# Mutating a minibinder against a bacterial HNH endonuclease signature motif protein

Target, a bacterial HNH endonuclease signature motif containing protein: MSNAWKIPKEIERLVLERDKSCVYCGCEFSTIERAKKKSWEHIINDIRITTLDNIALCCIGCNASKGSKDLVTWFYSDNAIKRGVSINTISDIVKSQLTK

Starting minibinder: DKLYNLFGFMFKMLFQFDDPEDFRAIAKETLEDEELSPEERAAWEVGLKVAPKIEGKTEDEVYEELEAEFEEMMRELEEAAQ

Every structure and binding outcome described here was predicted by computation, and none was measured.

## K12L+Q16Y

The predicted interface of K12L+Q16Y was far worse than that of the starting design, the first baseline. In the binder's first helix, Lys12 had formed a salt bridge with target Glu41, while Gln16 lay against target Ser39 and Trp40 and hydrogen-bonded to the Trp40 backbone. The mutant could not be placed reliably on the target, and neither mutation could be singled out as the cause.

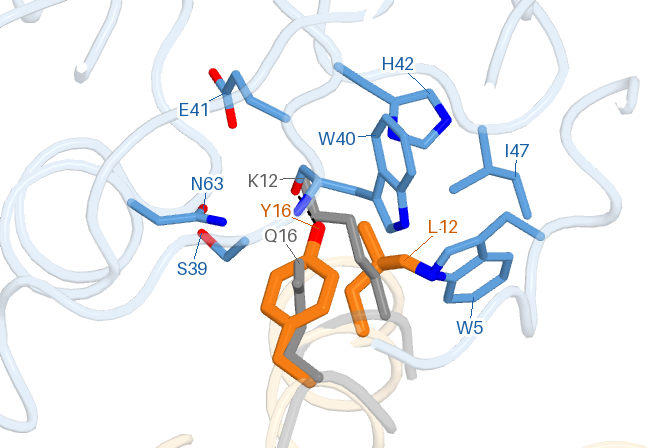
K12L+Q16Y near target Trp40 and Glu41, with old side chains in gray, new ones in orange and target residues in blue. Dashes in these pictures mark polar contacts in a single prediction; the text counts only contacts that most of the models share.

## N5G

The N5G mutant's computed affinity was higher, and it became the baseline. Glycine gave up the side-chain contacts of Asn5, in the first helix, with target Asn45 but kept the backbone hydrogen bond. Binder Tyr4 and Glu34 gained hydrogen bonds to target Arg48 and Ser65, respectively, so the binder may have settled slightly differently.

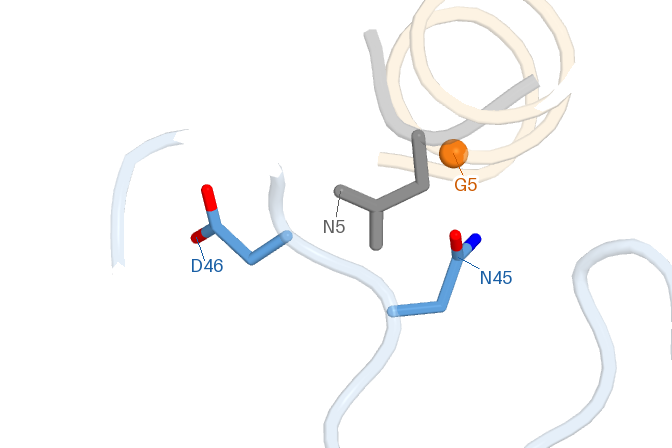
N5G beside target Asn45 and Asp46.

## E59L

With E59L, the binder was predicted to hold the target less firmly. Glu59, in the fourth helix, had paired with target Lys6. Leucine reached target Trp5 and Ile47 instead, and binder Asp60 took over the salt bridge, but apparently this did not compensate.

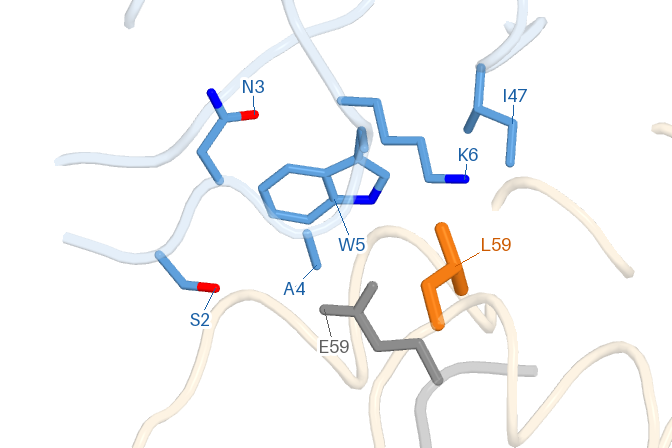
E59L with target Ala4, Trp5, Lys6 and Ile47.

## I26F

Carrying I26F, the binder formed a weaker modelled interaction than the baseline. Ile26, in the second helix, had nestled against target Arg34, Ala35 and Ile60. The ring added target Gly61 and Ala64, but binder Asp22 and Ala25 lost their packing against target Arg34, suggesting that the bulk displaced its neighbors.

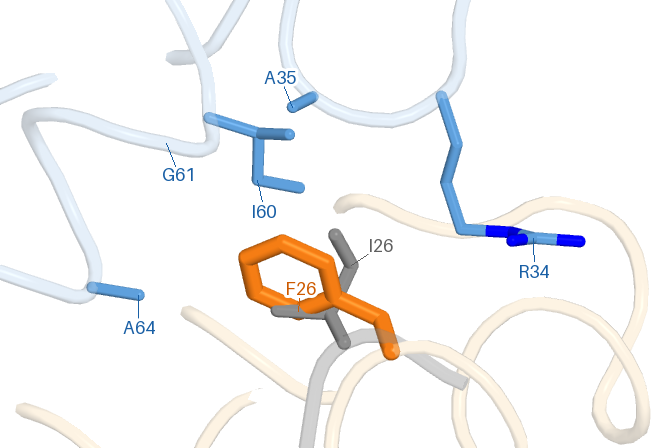
I26F among target Arg34, Ala35, Ile60, Gly61 and Ala64.

## F9L+F17D

F9L+F17D brought a large predicted loss in affinity. In the first helix, Phe9 had covered target Asn63, Gly67 and Ser68, whereas leucine reached only Gly67. In the following loop, Asp17 traded the ring's contact with target Ile60 for a salt bridge to target Lys37. Either loss of nonpolar surface could have been responsible.

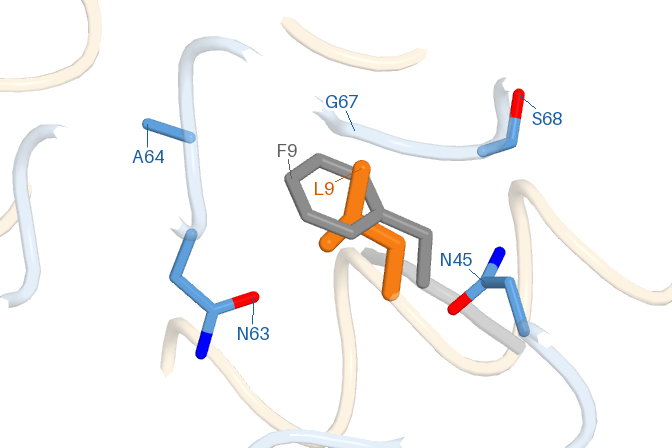
F9L near target Asn63, Gly67 and Ser68.

## G5N+D33L

The computed interface of G5N+D33L was about as good as the baseline's, and the pair was not kept. Restored Asn5 retained the backbone bond to target Asn45, while Leu33, ending the second helix, lost a backbone bond to target Lys82. Unless the two effects cancelled, neither position was very demanding, which tempered the case for glycine.

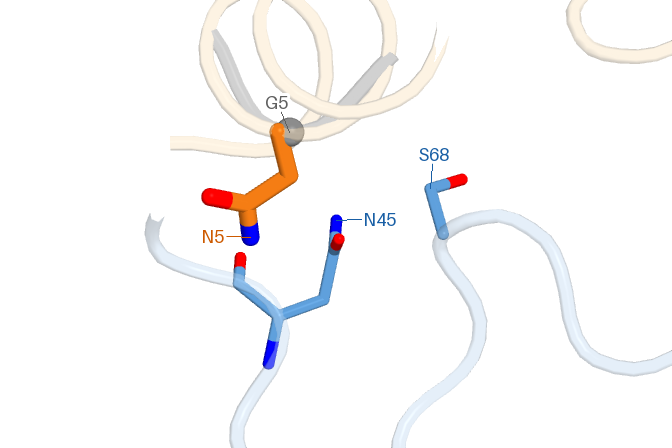
G5N beside target Asn45 and Ser68.

## I26V

The I26V mutant's predicted affinity was lower than the baseline's. Valine still touched target Arg34 and Ile60 but fell short of Ala35, and binder Glu34 lost its hydrogen bonds to target Ser65 and Asn79. With both a larger and a smaller residue faring worse, this site appeared to select for isoleucine's size.

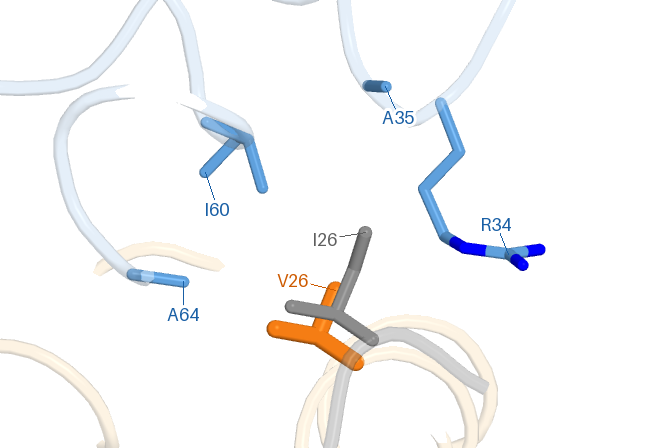
I26V with target Arg34, Ala35 and Ile60.

## D18E

With D18E, the modelled binder held the target about as firmly, and the baseline stayed. Asp18, in the loop after the first helix, had only grazed target Met1, and glutamate found no lasting partner. Binder Tyr4 lost its hydrogen bond to target Arg48 without evident cost.

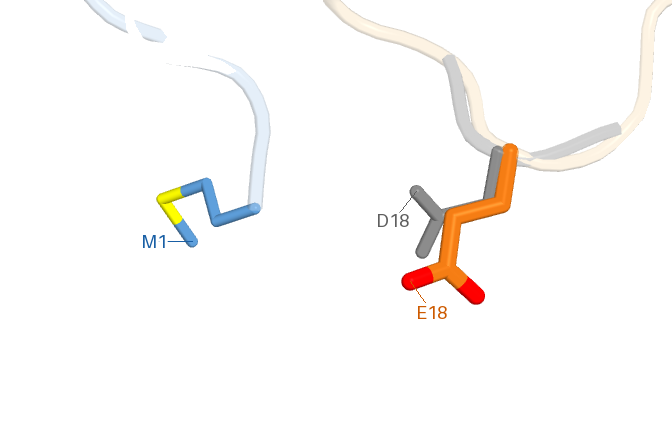
D18E near target Met1.

## E34D+W44Y

Carrying E34D+W44Y, the binder made a far weaker predicted interaction. Binder Glu34, in the loop after the second helix, had hydrogen-bonded to target Ser65 and Asn79; the shorter aspartate engaged neither. In the third helix, Tyr44 only brushed target Ala64, where tryptophan had rested. Both mutations reduced reach, and their costs could not be separated.

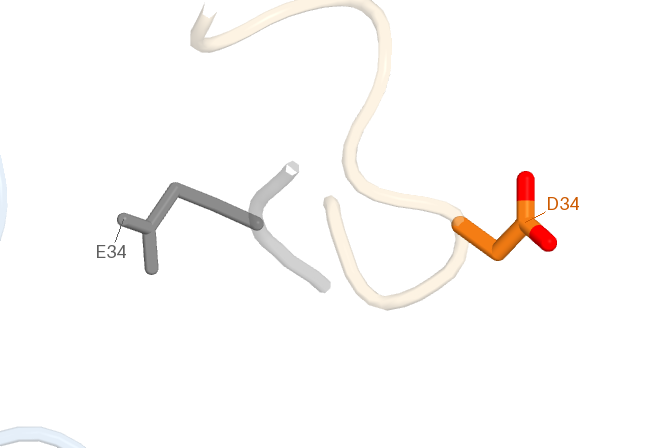
E34D, with the old binder superposed on the new pose and no target residue near enough to draw.

## Q16F

Q16F gave a computed loss in affinity. The ring kept glutamine's packing with target Ser39 and Trp40 and added Trp5 and Ile60, but it could not donate a hydrogen bond to the Trp40 backbone. Extra nonpolar contact seemed a poor exchange for satisfying that strand.

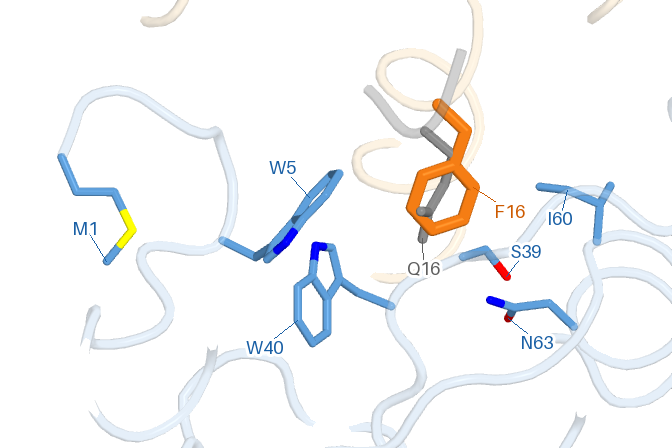
Q16F among target Trp5, Ser39, Trp40 and Ile60.

## K12F+M13F

The predicted interface of K12F+M13F was better, and this mutant became the baseline, with N5G retained. Phe12 gave up lysine's salt bridge to target Glu41 and its contacts with Trp5 and Ile47, lying instead against target Trp40 and His42. Phe13 extended methionine's contact with target Asn63 to Ile60 and Ala64. The adjacent rings on the first helix probably buried more surface, though neither was tested alone.

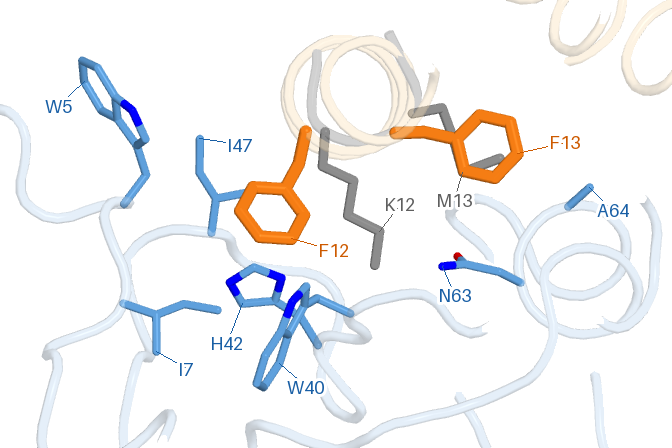
K12F+M13F with target Trp40, His42, Asn63 and Ala64.

## E34R+E40Y

The E34R+E40Y mutant's modelled affinity was far lower than the new baseline's. Binder Glu34 had by now added a salt bridge with target Arg83 to its hydrogen bonds; arginine, perhaps repelled, kept none of them. In the third helix, Tyr40 hydrogen-bonded to target Ser68 and the Lys69 backbone but sacrificed glutamate's salt bridge to Lys69. Either lost charge pair may have mattered.

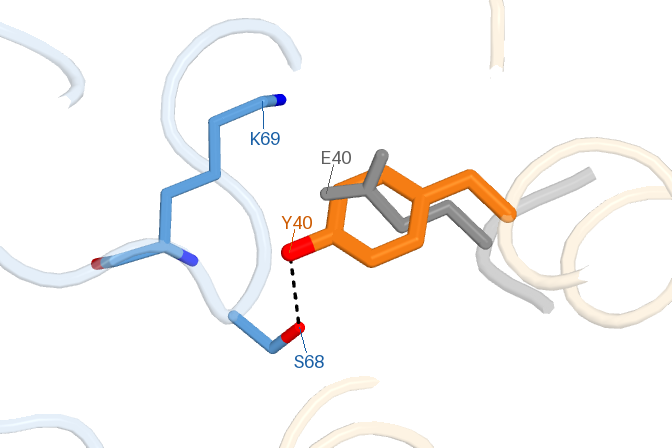
E40Y beside target Ser68 and Lys69.

## Q16K

With Q16K, the binder was predicted to grip the target far less firmly. Lysine preserved the hydrogen bond to the target Trp40 backbone, yet both it and binder Phe12 lost their packing against that residue. The bond alone was therefore insufficient: glutamine seemed to suit the site by combining it with a close, uncharged fit.

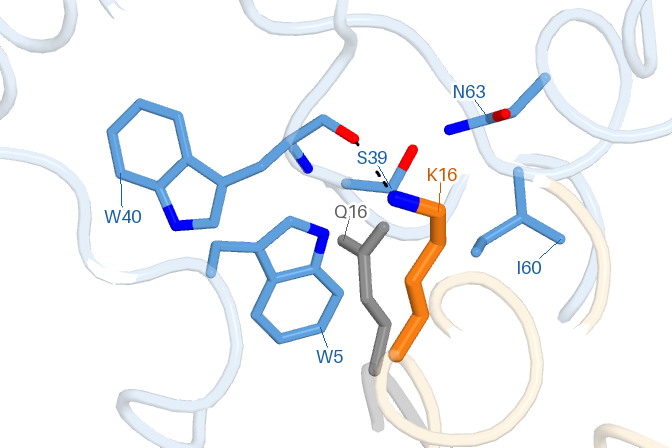
Q16K near target Ser39, Trp40 and Ile60.

## I54K

Carrying I54K, the binder formed a computed interaction that roughly matched the baseline's, and the mutation was left behind. Neither side chain at this third-helix position engaged the target consistently, which presumably explained the indifference.

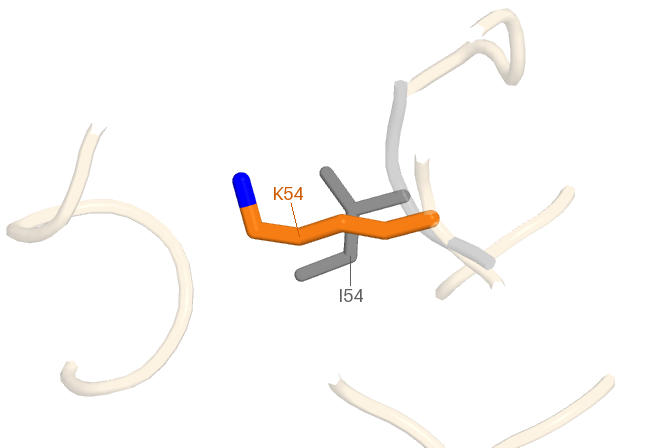
I54K, with no target residue close enough to be shown.

## E59M

E59M led to a predicted drop in affinity. Methionine leaned on target Trp5 and abandoned the salt bridge to Lys6. As with leucine, a hydrophobic contact apparently could not replace an acid at this position.

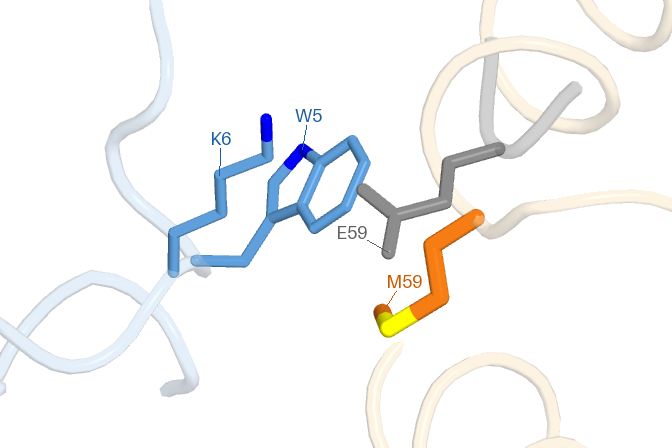
E59M with target Trp5 and Lys6.

## G8I+E40V

The modelled interface of G8I+E40V was worse than the baseline's. In the first helix, Ile8 made firm contact with target Ile47, which glycine had only skimmed, but binder Tyr4 came away from target Arg48. Val40 lost both the packing and the salt bridge with target Lys69. Crowding at one site or the missing charge at the other could have explained the result.

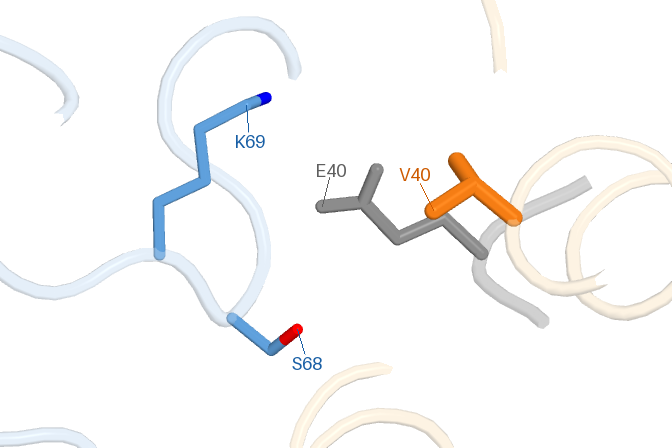
E40V near target Ser68 and Lys69.

## I26F on the K12F+M13F baseline

The I26F mutant's predicted affinity was far lower on this background. The ring again reached target Gly61, and binder Ala25 again lost target Arg34. With binder Phe13 now also against target Ile60, there may have been even less room for it.

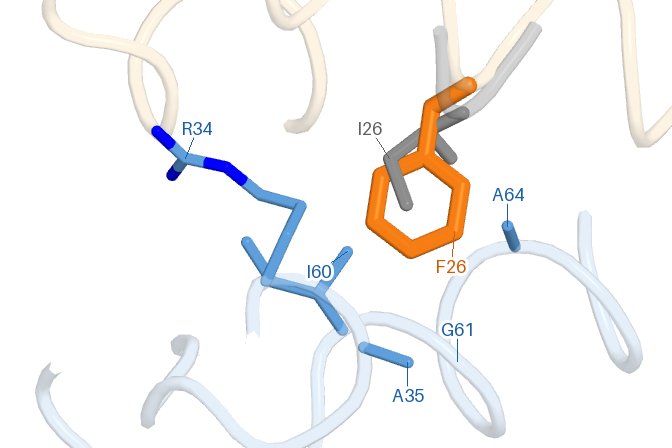
I26F with target Arg34, Ala35, Ile60 and Gly61.

## F9L+E34Y

With F9L+E34Y, the binder's computed hold on the target was far less firm. Leu9 once more lost target Asn63 and Ser68. Tyr34 lay along target Ser65, Asn79, Lys82 and Arg83 but reproduced neither glutamate's hydrogen bonds nor its salt bridge. This polar patch probably needed more than coverage, although F9L may have shared the blame.

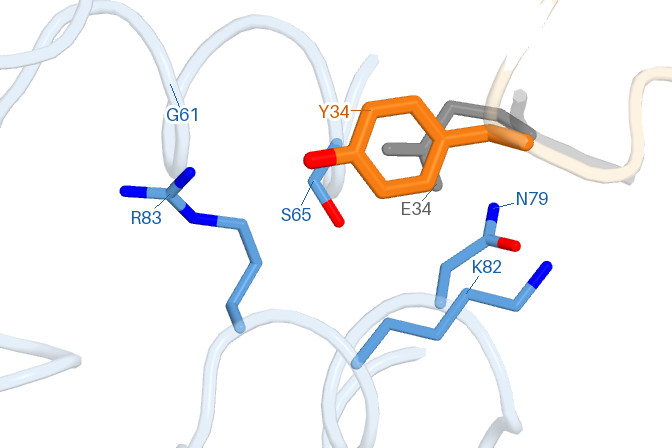
E34Y among target Ser65, Asn79, Lys82 and Arg83.

## F9K

Carrying F9K, the binder made a weaker predicted interaction than the baseline. Lysine formed a salt bridge with target Glu41 and hydrogen bonds to Asn45 and the backbones of His42 and Gly67. However, it left target Asn63 and Ser68, approached the like charge of target Lys66, and binder Gly5 lost its bond to target Asn45. The new polar contacts seemingly did not repay the loss of the ring.

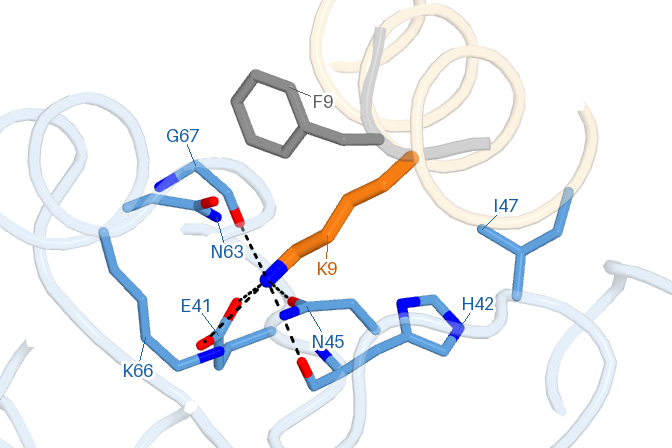
F9K with target Glu41, His42, Asn45, Lys66 and Gly67.

## What the target wants from a binder

The best design carried N5G+K12F+M13F and was predicted to bind far better than the start, with a confidently modelled interface.

Final sequence: DKLYGLFGFMFFFLFQFDDPEDFRAIAKETLEDEELSPEERAAWEVGLKVAPKIEGKTEDEVYEELEAEFEEMMRELEEAAQ

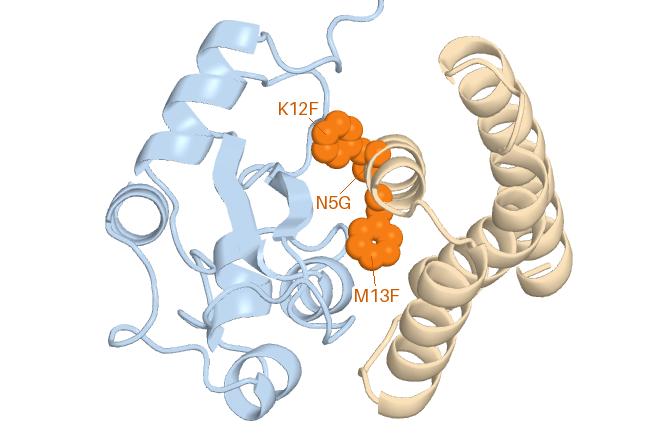
The final complex, with the target in pale blue, the binder in pale orange and side chains that differ from the start as orange spheres.

The predictions favored an aromatic face on the binder's first helix: Phe9 over target Asn63, Gly67 and Ser68, Phe12 against target Trp40 and His42, and Phe13 against target Ile60, Asn63 and Ala64, the latter two rings supported only as a pair. Beside them, they favored binder Gln16, which both fitted against target Trp40 and bonded to its backbone, and a medium-sized hydrophobe, Ile26, against target Arg34, Ala35 and Ile60. Glycine at binder position 5 helped once, but its advantage was less certain.

Around this core, the models preferred acids facing the target's basic residues: binder Glu59 for Lys6, Glu34 for Arg83 and the nearby Ser65 and Asn79, and Glu40 for Lys69. Only Glu59 was tested alone, so the case for the other two, like that for binder Phe17 and Trp44, rested on double mutants. Binder positions 18 and 54, and probably 33, tolerated the changes tried.

The predictions argued against resizing binder Ile26, replacing Gln16 with a ring or a positive charge, giving up the Phe9 ring, and exchanging the interface glutamates for hydrophobes. Added contacts often accompanied weaker predicted binding when they came at the expense of a well-fitted existing one.